# Reshaping a minibinder against a bacterial tRNA-binding domain

The target was a bacterial tRNA-binding domain-containing protein, and the starting design a helical minibinder of 91 residues.

Target sequence: MIFNFIKSIFKGGSDKSNEKECCGGCHNHAVDLGLSDEDRAKLQVVADSVVVGKIESIRPHSSEKVTKVQVTECDLGNGKTEQILCGGANIAEGQIVPVATLGTDLGGGFIIGERDIRGEVSRGMICARQEIGLTEIEAEKDGIWIMPAALESKLGLPVNQL

Starting design: DEALDELVEQLAQLSDEEIEEVFNYVYQFYPEARKRRRESGYGYEDVAYALREGDLEEAKEALRRAGLADVYLGEYGDEIEYEIRRLLRRA

Predicted starting complex, target first:
Amino acid sequence: MIFNFIKSIFKGGSDKSNEKECCGGCHNHAVDLGLSDEDRAKLQVVADSVVVGKIESIRPHSSEKVTKVQVTECDLGNGKTEQILCGGANIAEGQIVPVATLGTDLGGGFIIGERDIRGEVSRGMICARQEIGLTEIEAEKDGIWIMPAALESKLGLPVNQL
Amino acid sequence: DEALDELVEQLAQLSDEEIEEVFNYVYQFYPEARKRRRESGYGYEDVAYALREGDLEEAKEALRRAGLADVYLGEYGDEIEYEIRRLLRRA
């Protein structure tokens, strides 16, 4: 009986770092999106065609007459990039964002299409939280949903699988 | 006001399908218009209906609620005017 306790004490000493217990066999580390339970449920019913993307570059529109819409290049994963025009006030290079791809119905027959402004073509739309049915927050007023940077490993994944 | 009168007159020359394309163009590019649409529940159908009934004041109100008025009168007016004129030239 006493030897059992001693064996416990001497076990594992040479295997350096004993970072145990909290590894209860579940290593599913879903990225924390900062969403309420209600918004997590709403995220699950977002269209499959809304995917995780990354803003790789931003430039002003080529026409000096177009001042509030910027030209982005978005990485949509699996070697796919798209030019997407965006009027969001908070866009920046490197952001991870939800992208509605061509053919996405954002409700009431509003279908994302290939459209242009004065010759700059857009092949998608970068979405705000409320544009995919989530609750708007004051920090992103007049802007898009900036998702956690850790999602860079999930480019192209439908946001309903996060 | 007078700028909305001109917009109403131009939209009245479009088919309902062309009016829909103007609104989908606006919704894809302009977050302010998308916000108005979500808040009001108004869309291109409400504008087209008012235009076909000849109710110009209701057409202006529908334009405000559907989100086209603010962006047309604001900093996006030239781009929207260009798109409307492109559609009119196809007829």

All structures and binding outcomes here were computed, and none was measured experimentally.

The binder sat with its second and third helices against the target's loops and strands. Its N24, Y27, Q28 and R34 gathered around target F110, while its F29 lay against target L85, R115, D116, I117 and S122. Salt bridges ran from binder E21 to target R115, R34 and R38 to E131, E75 to K68, and R86 to D116.

## Variant 1

E21->K and F29->Q, applied together, yielded a much looser predicted binder. No reliable pose emerged. Lysine put a positive charge where glutamate had paired with target R115, and glutamine put a polar group against target L85 and I117. Either could have been responsible.

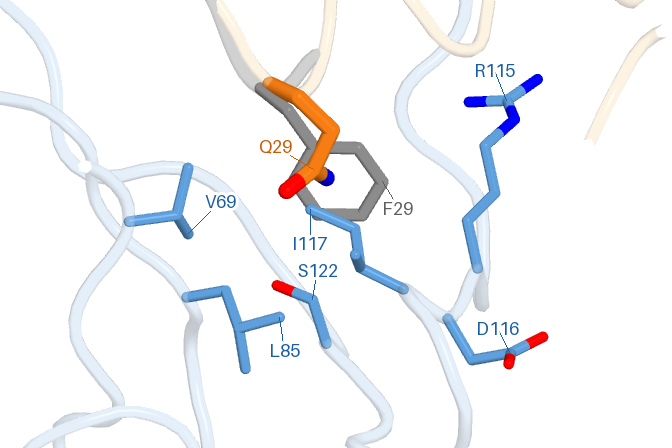
F29->Q laid onto the earlier pose near target L85, R115 and I117, with the old side chain gray, the new one orange and target residues blue. Here and below, any dashes link polar atoms that lie close in one sampled model; the discussion ignores those that don't recur across predictions.

## Variant 2

With F29->L and E79->I, predicted binding fell far below the starting design's. Leucine still touched target L85 and I117 and reached V69 and G87, but left R115, D116 and S122. Isoleucine, on helix 7, packed against target V66, which glutamate had only grazed. The pose shifted and binder E21 lost its salt bridge, suggesting that hydrophobicity alone could not preserve the fit.

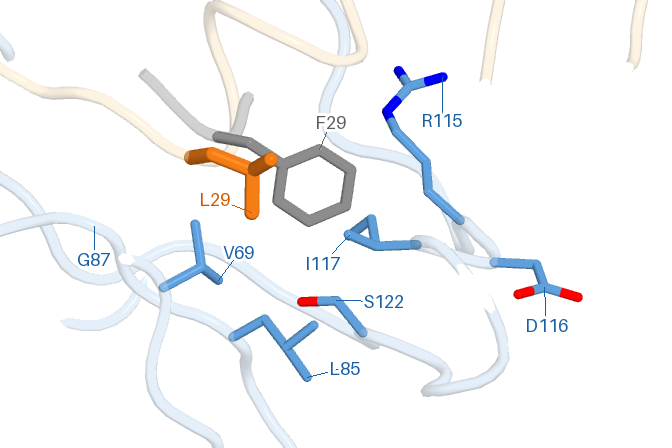
F29->L with target V69, L85, G87 and I117.

## Variant 3

Once F29->Y and R34->D were introduced, the predicted interaction weakened sharply. The binder could not be placed with confidence. Aspartate swapped the partner of target E131 for a like charge, probably too short to cover target F110 and M125, while tyrosine brought a hydroxyl to the phenylalanine's site.

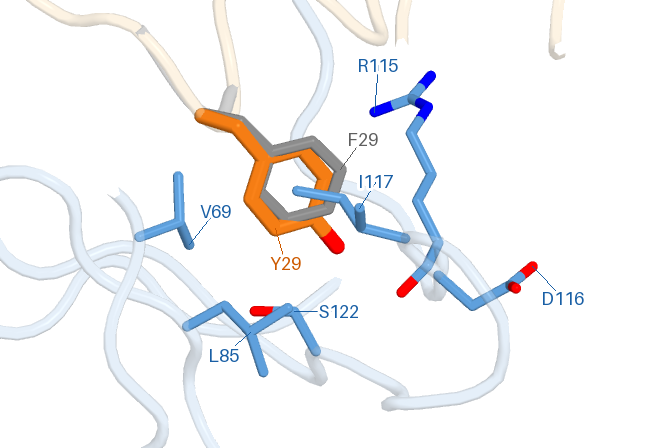
F29->Y laid onto the earlier pose beside target L85, R115, I117 and S122.

## Variant 4

Put simply, Q28->Y with E75->Y was predicted to make the binder stick far less tightly. Its pose was uncertain. Glutamine had hydrogen-bonded to target R115 and the G113 backbone, an arrangement a bulky ring would struggle to copy. The loop mutation also removed the charge that paired with target K68.

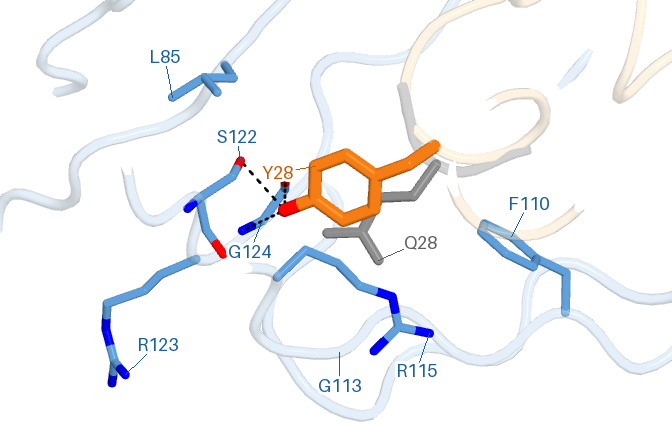
Q28->Y near target F110, G113 and R115.

## Variant 5

Engineered into the starting design, F29->Y and L56->E greatly loosened predicted binding. Again there was no dependable pose. Binder L56 had no steady target contact, so suspicion fell on the tyrosine hydroxyl, though a new charge in helix 5 might have disturbed the binder's own fold.

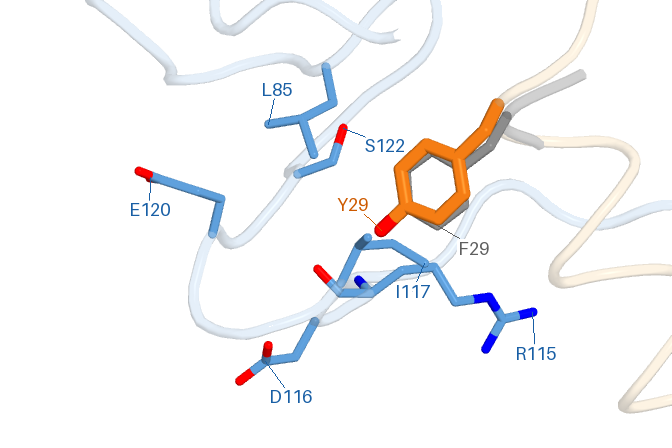
F29->Y among target L85, R115, D116 and I117.

## Variant 6

Y76->L and D78->E yielded a tighter predicted binder, which became the best design so far. The loop tyrosine had rested on target K68, whereas leucine found a hydrophobic partner in target I117. Glutamate, a methylene longer than aspartate, turned a glancing contact with target R118 into a salt bridge. Binder Y25 also engaged target D116. Together these gains apparently outweighed the lost salt bridges of binder E21 and E75.

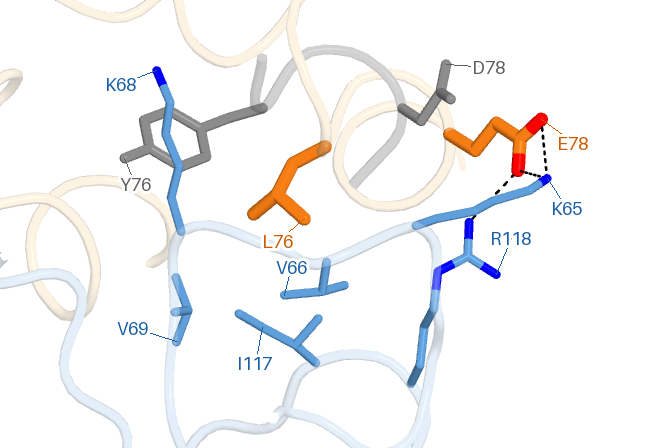
Y76->L and D78->E with target K68, I117 and R118.

## Variant 7

Y27->Q alone sent predicted binding far below the best design so far. Both side chains packed against target F110 from helix 2, so the contacts did not explain the drop. Perhaps an aromatic ring covered that phenylalanine better than a flexible amide.

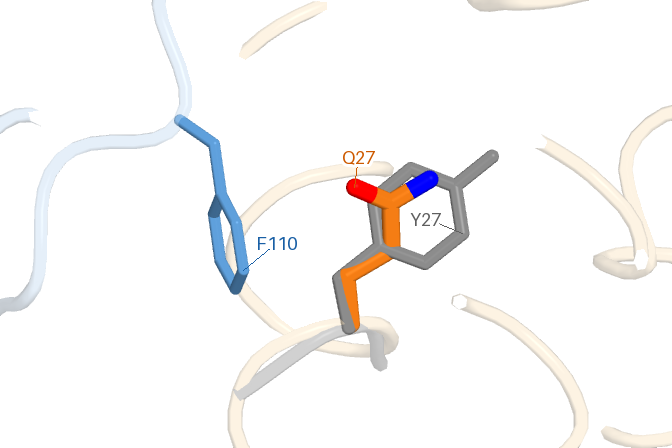
Y27->Q beside target F110.

## Variant 8

Once E20->R was introduced, the predicted interaction strengthened, and the mutation was kept. Glutamate had only brushed target G108 and G109, but arginine packed against G109, and neighbouring binder E21 regained its salt bridge to target R115. The longer side chain probably reached this glycine-rich loop more easily.

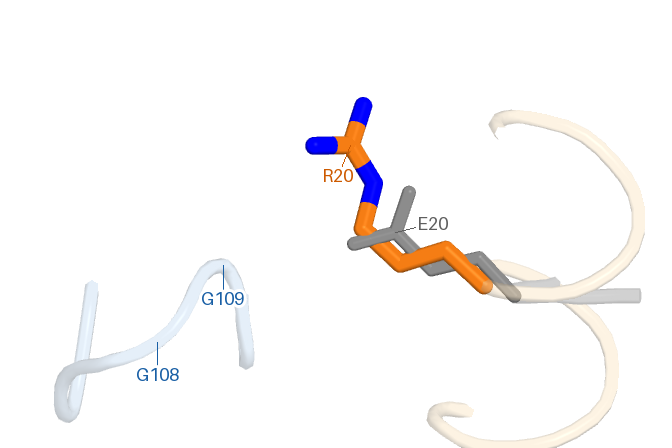
E20->R next to target G108 and G109.

## Variant 9

E21->R with Q28->N was predicted to make the binder stick much less tightly than variant 8. No trustworthy pose remained. Arginine brought a like charge toward target R115. Asparagine kept the amide but was perhaps too short for glutamine's hydrogen bonds, which by now included the target G124 backbone as well as G113 and R115.

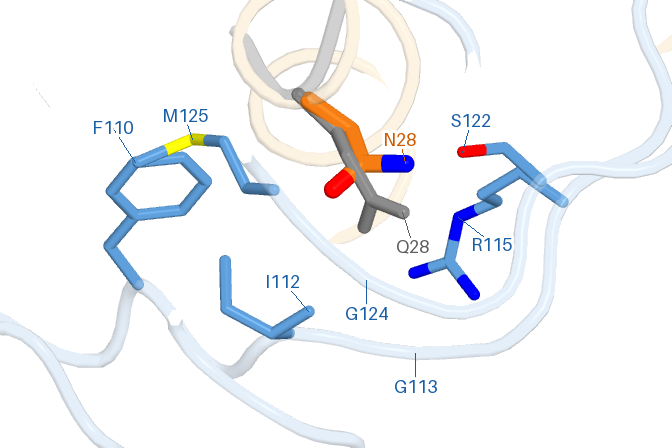
Q28->N with target G113, R115 and G124.

## Variant 10

Engineered into the best design so far, Q28->Y and F29->Y loosened predicted binding severely. The placement was unreliable. Adjacent tyrosines plausibly crowded the surface around target R115, while giving up the glutamine's amide and the phenylalanine's wholly nonpolar ring.

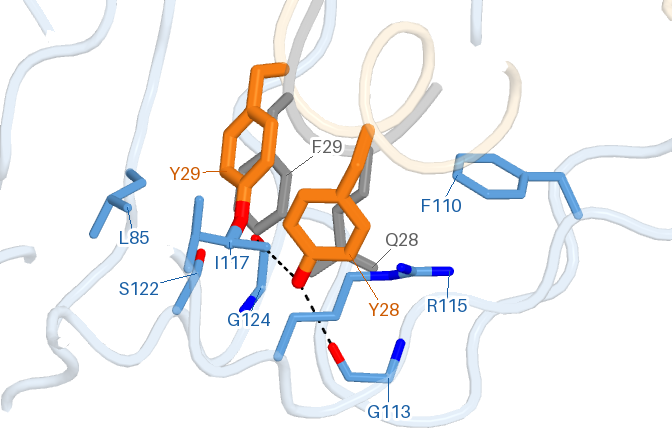
Q28->Y and F29->Y near target L85, F110, R115 and I117.

## Variant 11

K35->Y and E79->D yielded a tighter predicted binder, and both were carried forward. On helix 3, tyrosine gave up lysine's salt bridge to target D142 but packed against both K141 and D142. Aspartate preserved the packing and salt bridge that glutamate had by then formed with target R118. Binder P31 also settled against target G88 and G143. Broader coverage of these loops may have helped, though neither mutation was tested alone.

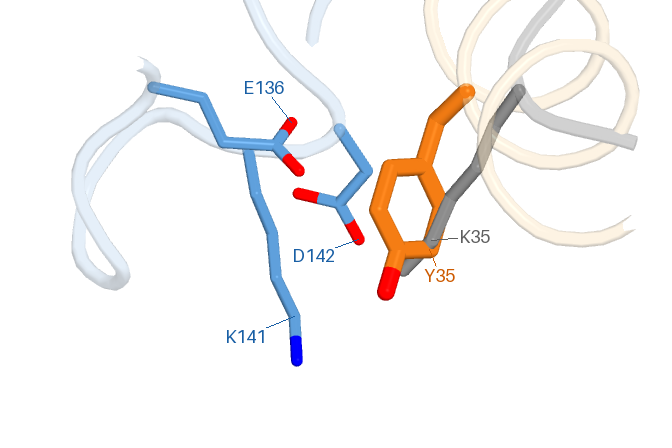
K35->Y with target E136, K141 and D142.

## Variant 12

With Q28->V and R34->Y, predicted binding dropped far below that of variant 11. Valine touched target F110 but lost glutamine's hydrogen bonds. Tyrosine still packed against target F110 and E131, and traded a hydrogen bond to the target I126 backbone for one to L106. Neither binder position 34 nor R38 now formed a salt bridge with target E131. Packing seemed a poor substitute for these polar links.

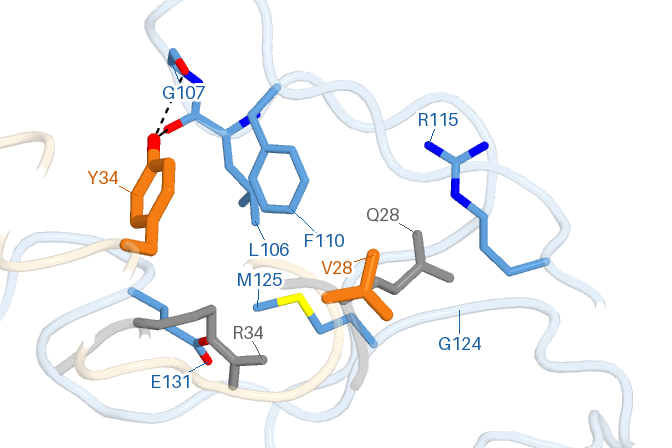
Q28->V and R34->Y around target L106, F110, R115 and E131.

## Variant 13

Once R20->A and Y25->G were introduced, the predicted interaction weakened greatly. Neither small residue held a steady contact. Arginine had lain against target G109, while tyrosine had packed against target R115 and hydrogen-bonded to the D116 backbone. Binder E21 lost its salt bridge too, and glycine may have destabilized helix 2.

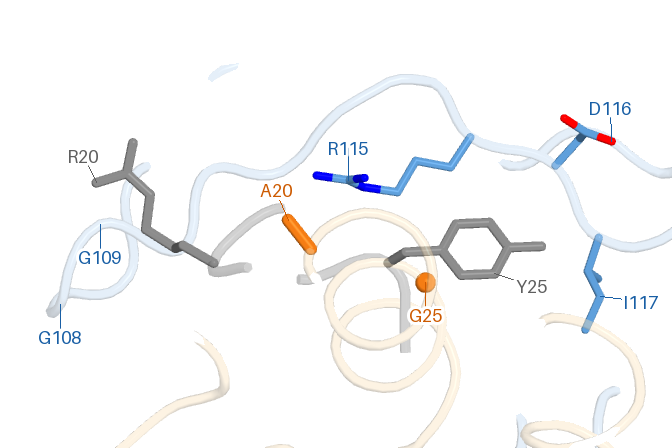
R20->A and Y25->G near target G109, R115 and D116.

## Variant 14

Y27->N by itself was predicted to make the binder stick far less tightly. Asparagine still touched target F110, but binder R38 lost its links to target E136 and the K141 backbone. As with glutamine here, an amide seemed unable to replace the ring, which may have helped seat the binder.

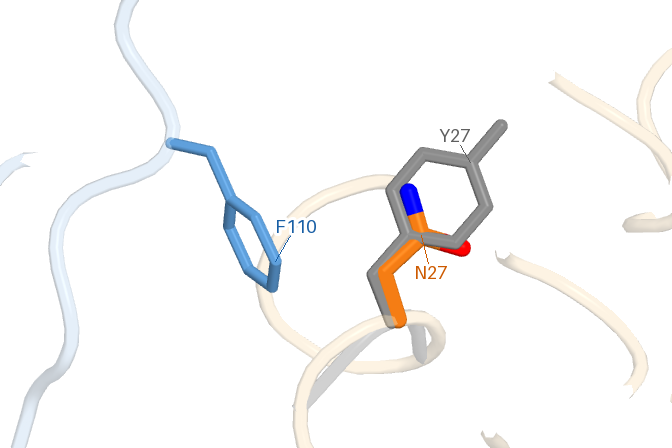
Y27->N beside target F110.

## Variant 15

Engineered into the best design so far, R20->T and E32->Q loosened predicted binding. Threonine only skimmed target G109. Glutamine, on helix 3, removed a like charge near target D142 and still packed there, but the backbone hydrogen bond to that residue disappeared. Any electrostatic relief was apparently too small to offset the losses.

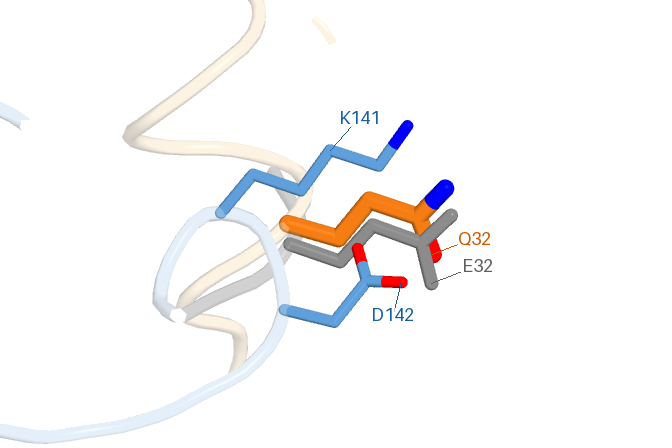
E32->Q with target K141 and D142.

## What the target wants

The best design overall was variant 11, carrying E20->R, K35->Y, Y76->L, D78->E and E79->D. It had a confidently modelled interface and was predicted to bind far better than the start.

Final design: DEALDELVEQLAQLSDEEIREVFNYVYQFYPEARYRRRESGYGYEDVAYALREGDLEEAKEALRRAGLADVYLGELGEDIEYEIRRLLRRA

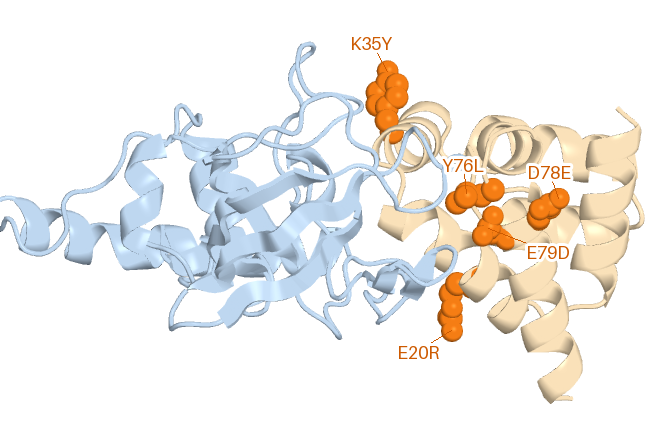
The final complex, with the target pale blue, the binder pale orange and side chains that differ from the start as orange spheres.

The predictions favored a conserved centre on the binder: aromatic Y27 against target F110, Q28 hydrogen-bonding to target G113, R115 and G124, and nonpolar F29 against target L85 and I117. They also favored complementary charges, with binder E21 facing target R115, R34 and R38 facing E131, and acids at 78 and 79 facing R118.

Around that centre, the predictions favored side chains with enough reach to pack: binder R20 on target G109, Y25 on R115, Y35 on K141 and D142, and L76 on I117. They argued against amides at binder position 27, replacing Q28 or F29, reversing the charge at 21 or 34, and shortening 20 or 25. Only positions 20 and 27 were mutated alone, so the other preferences rest on paired mutations and modelled contacts.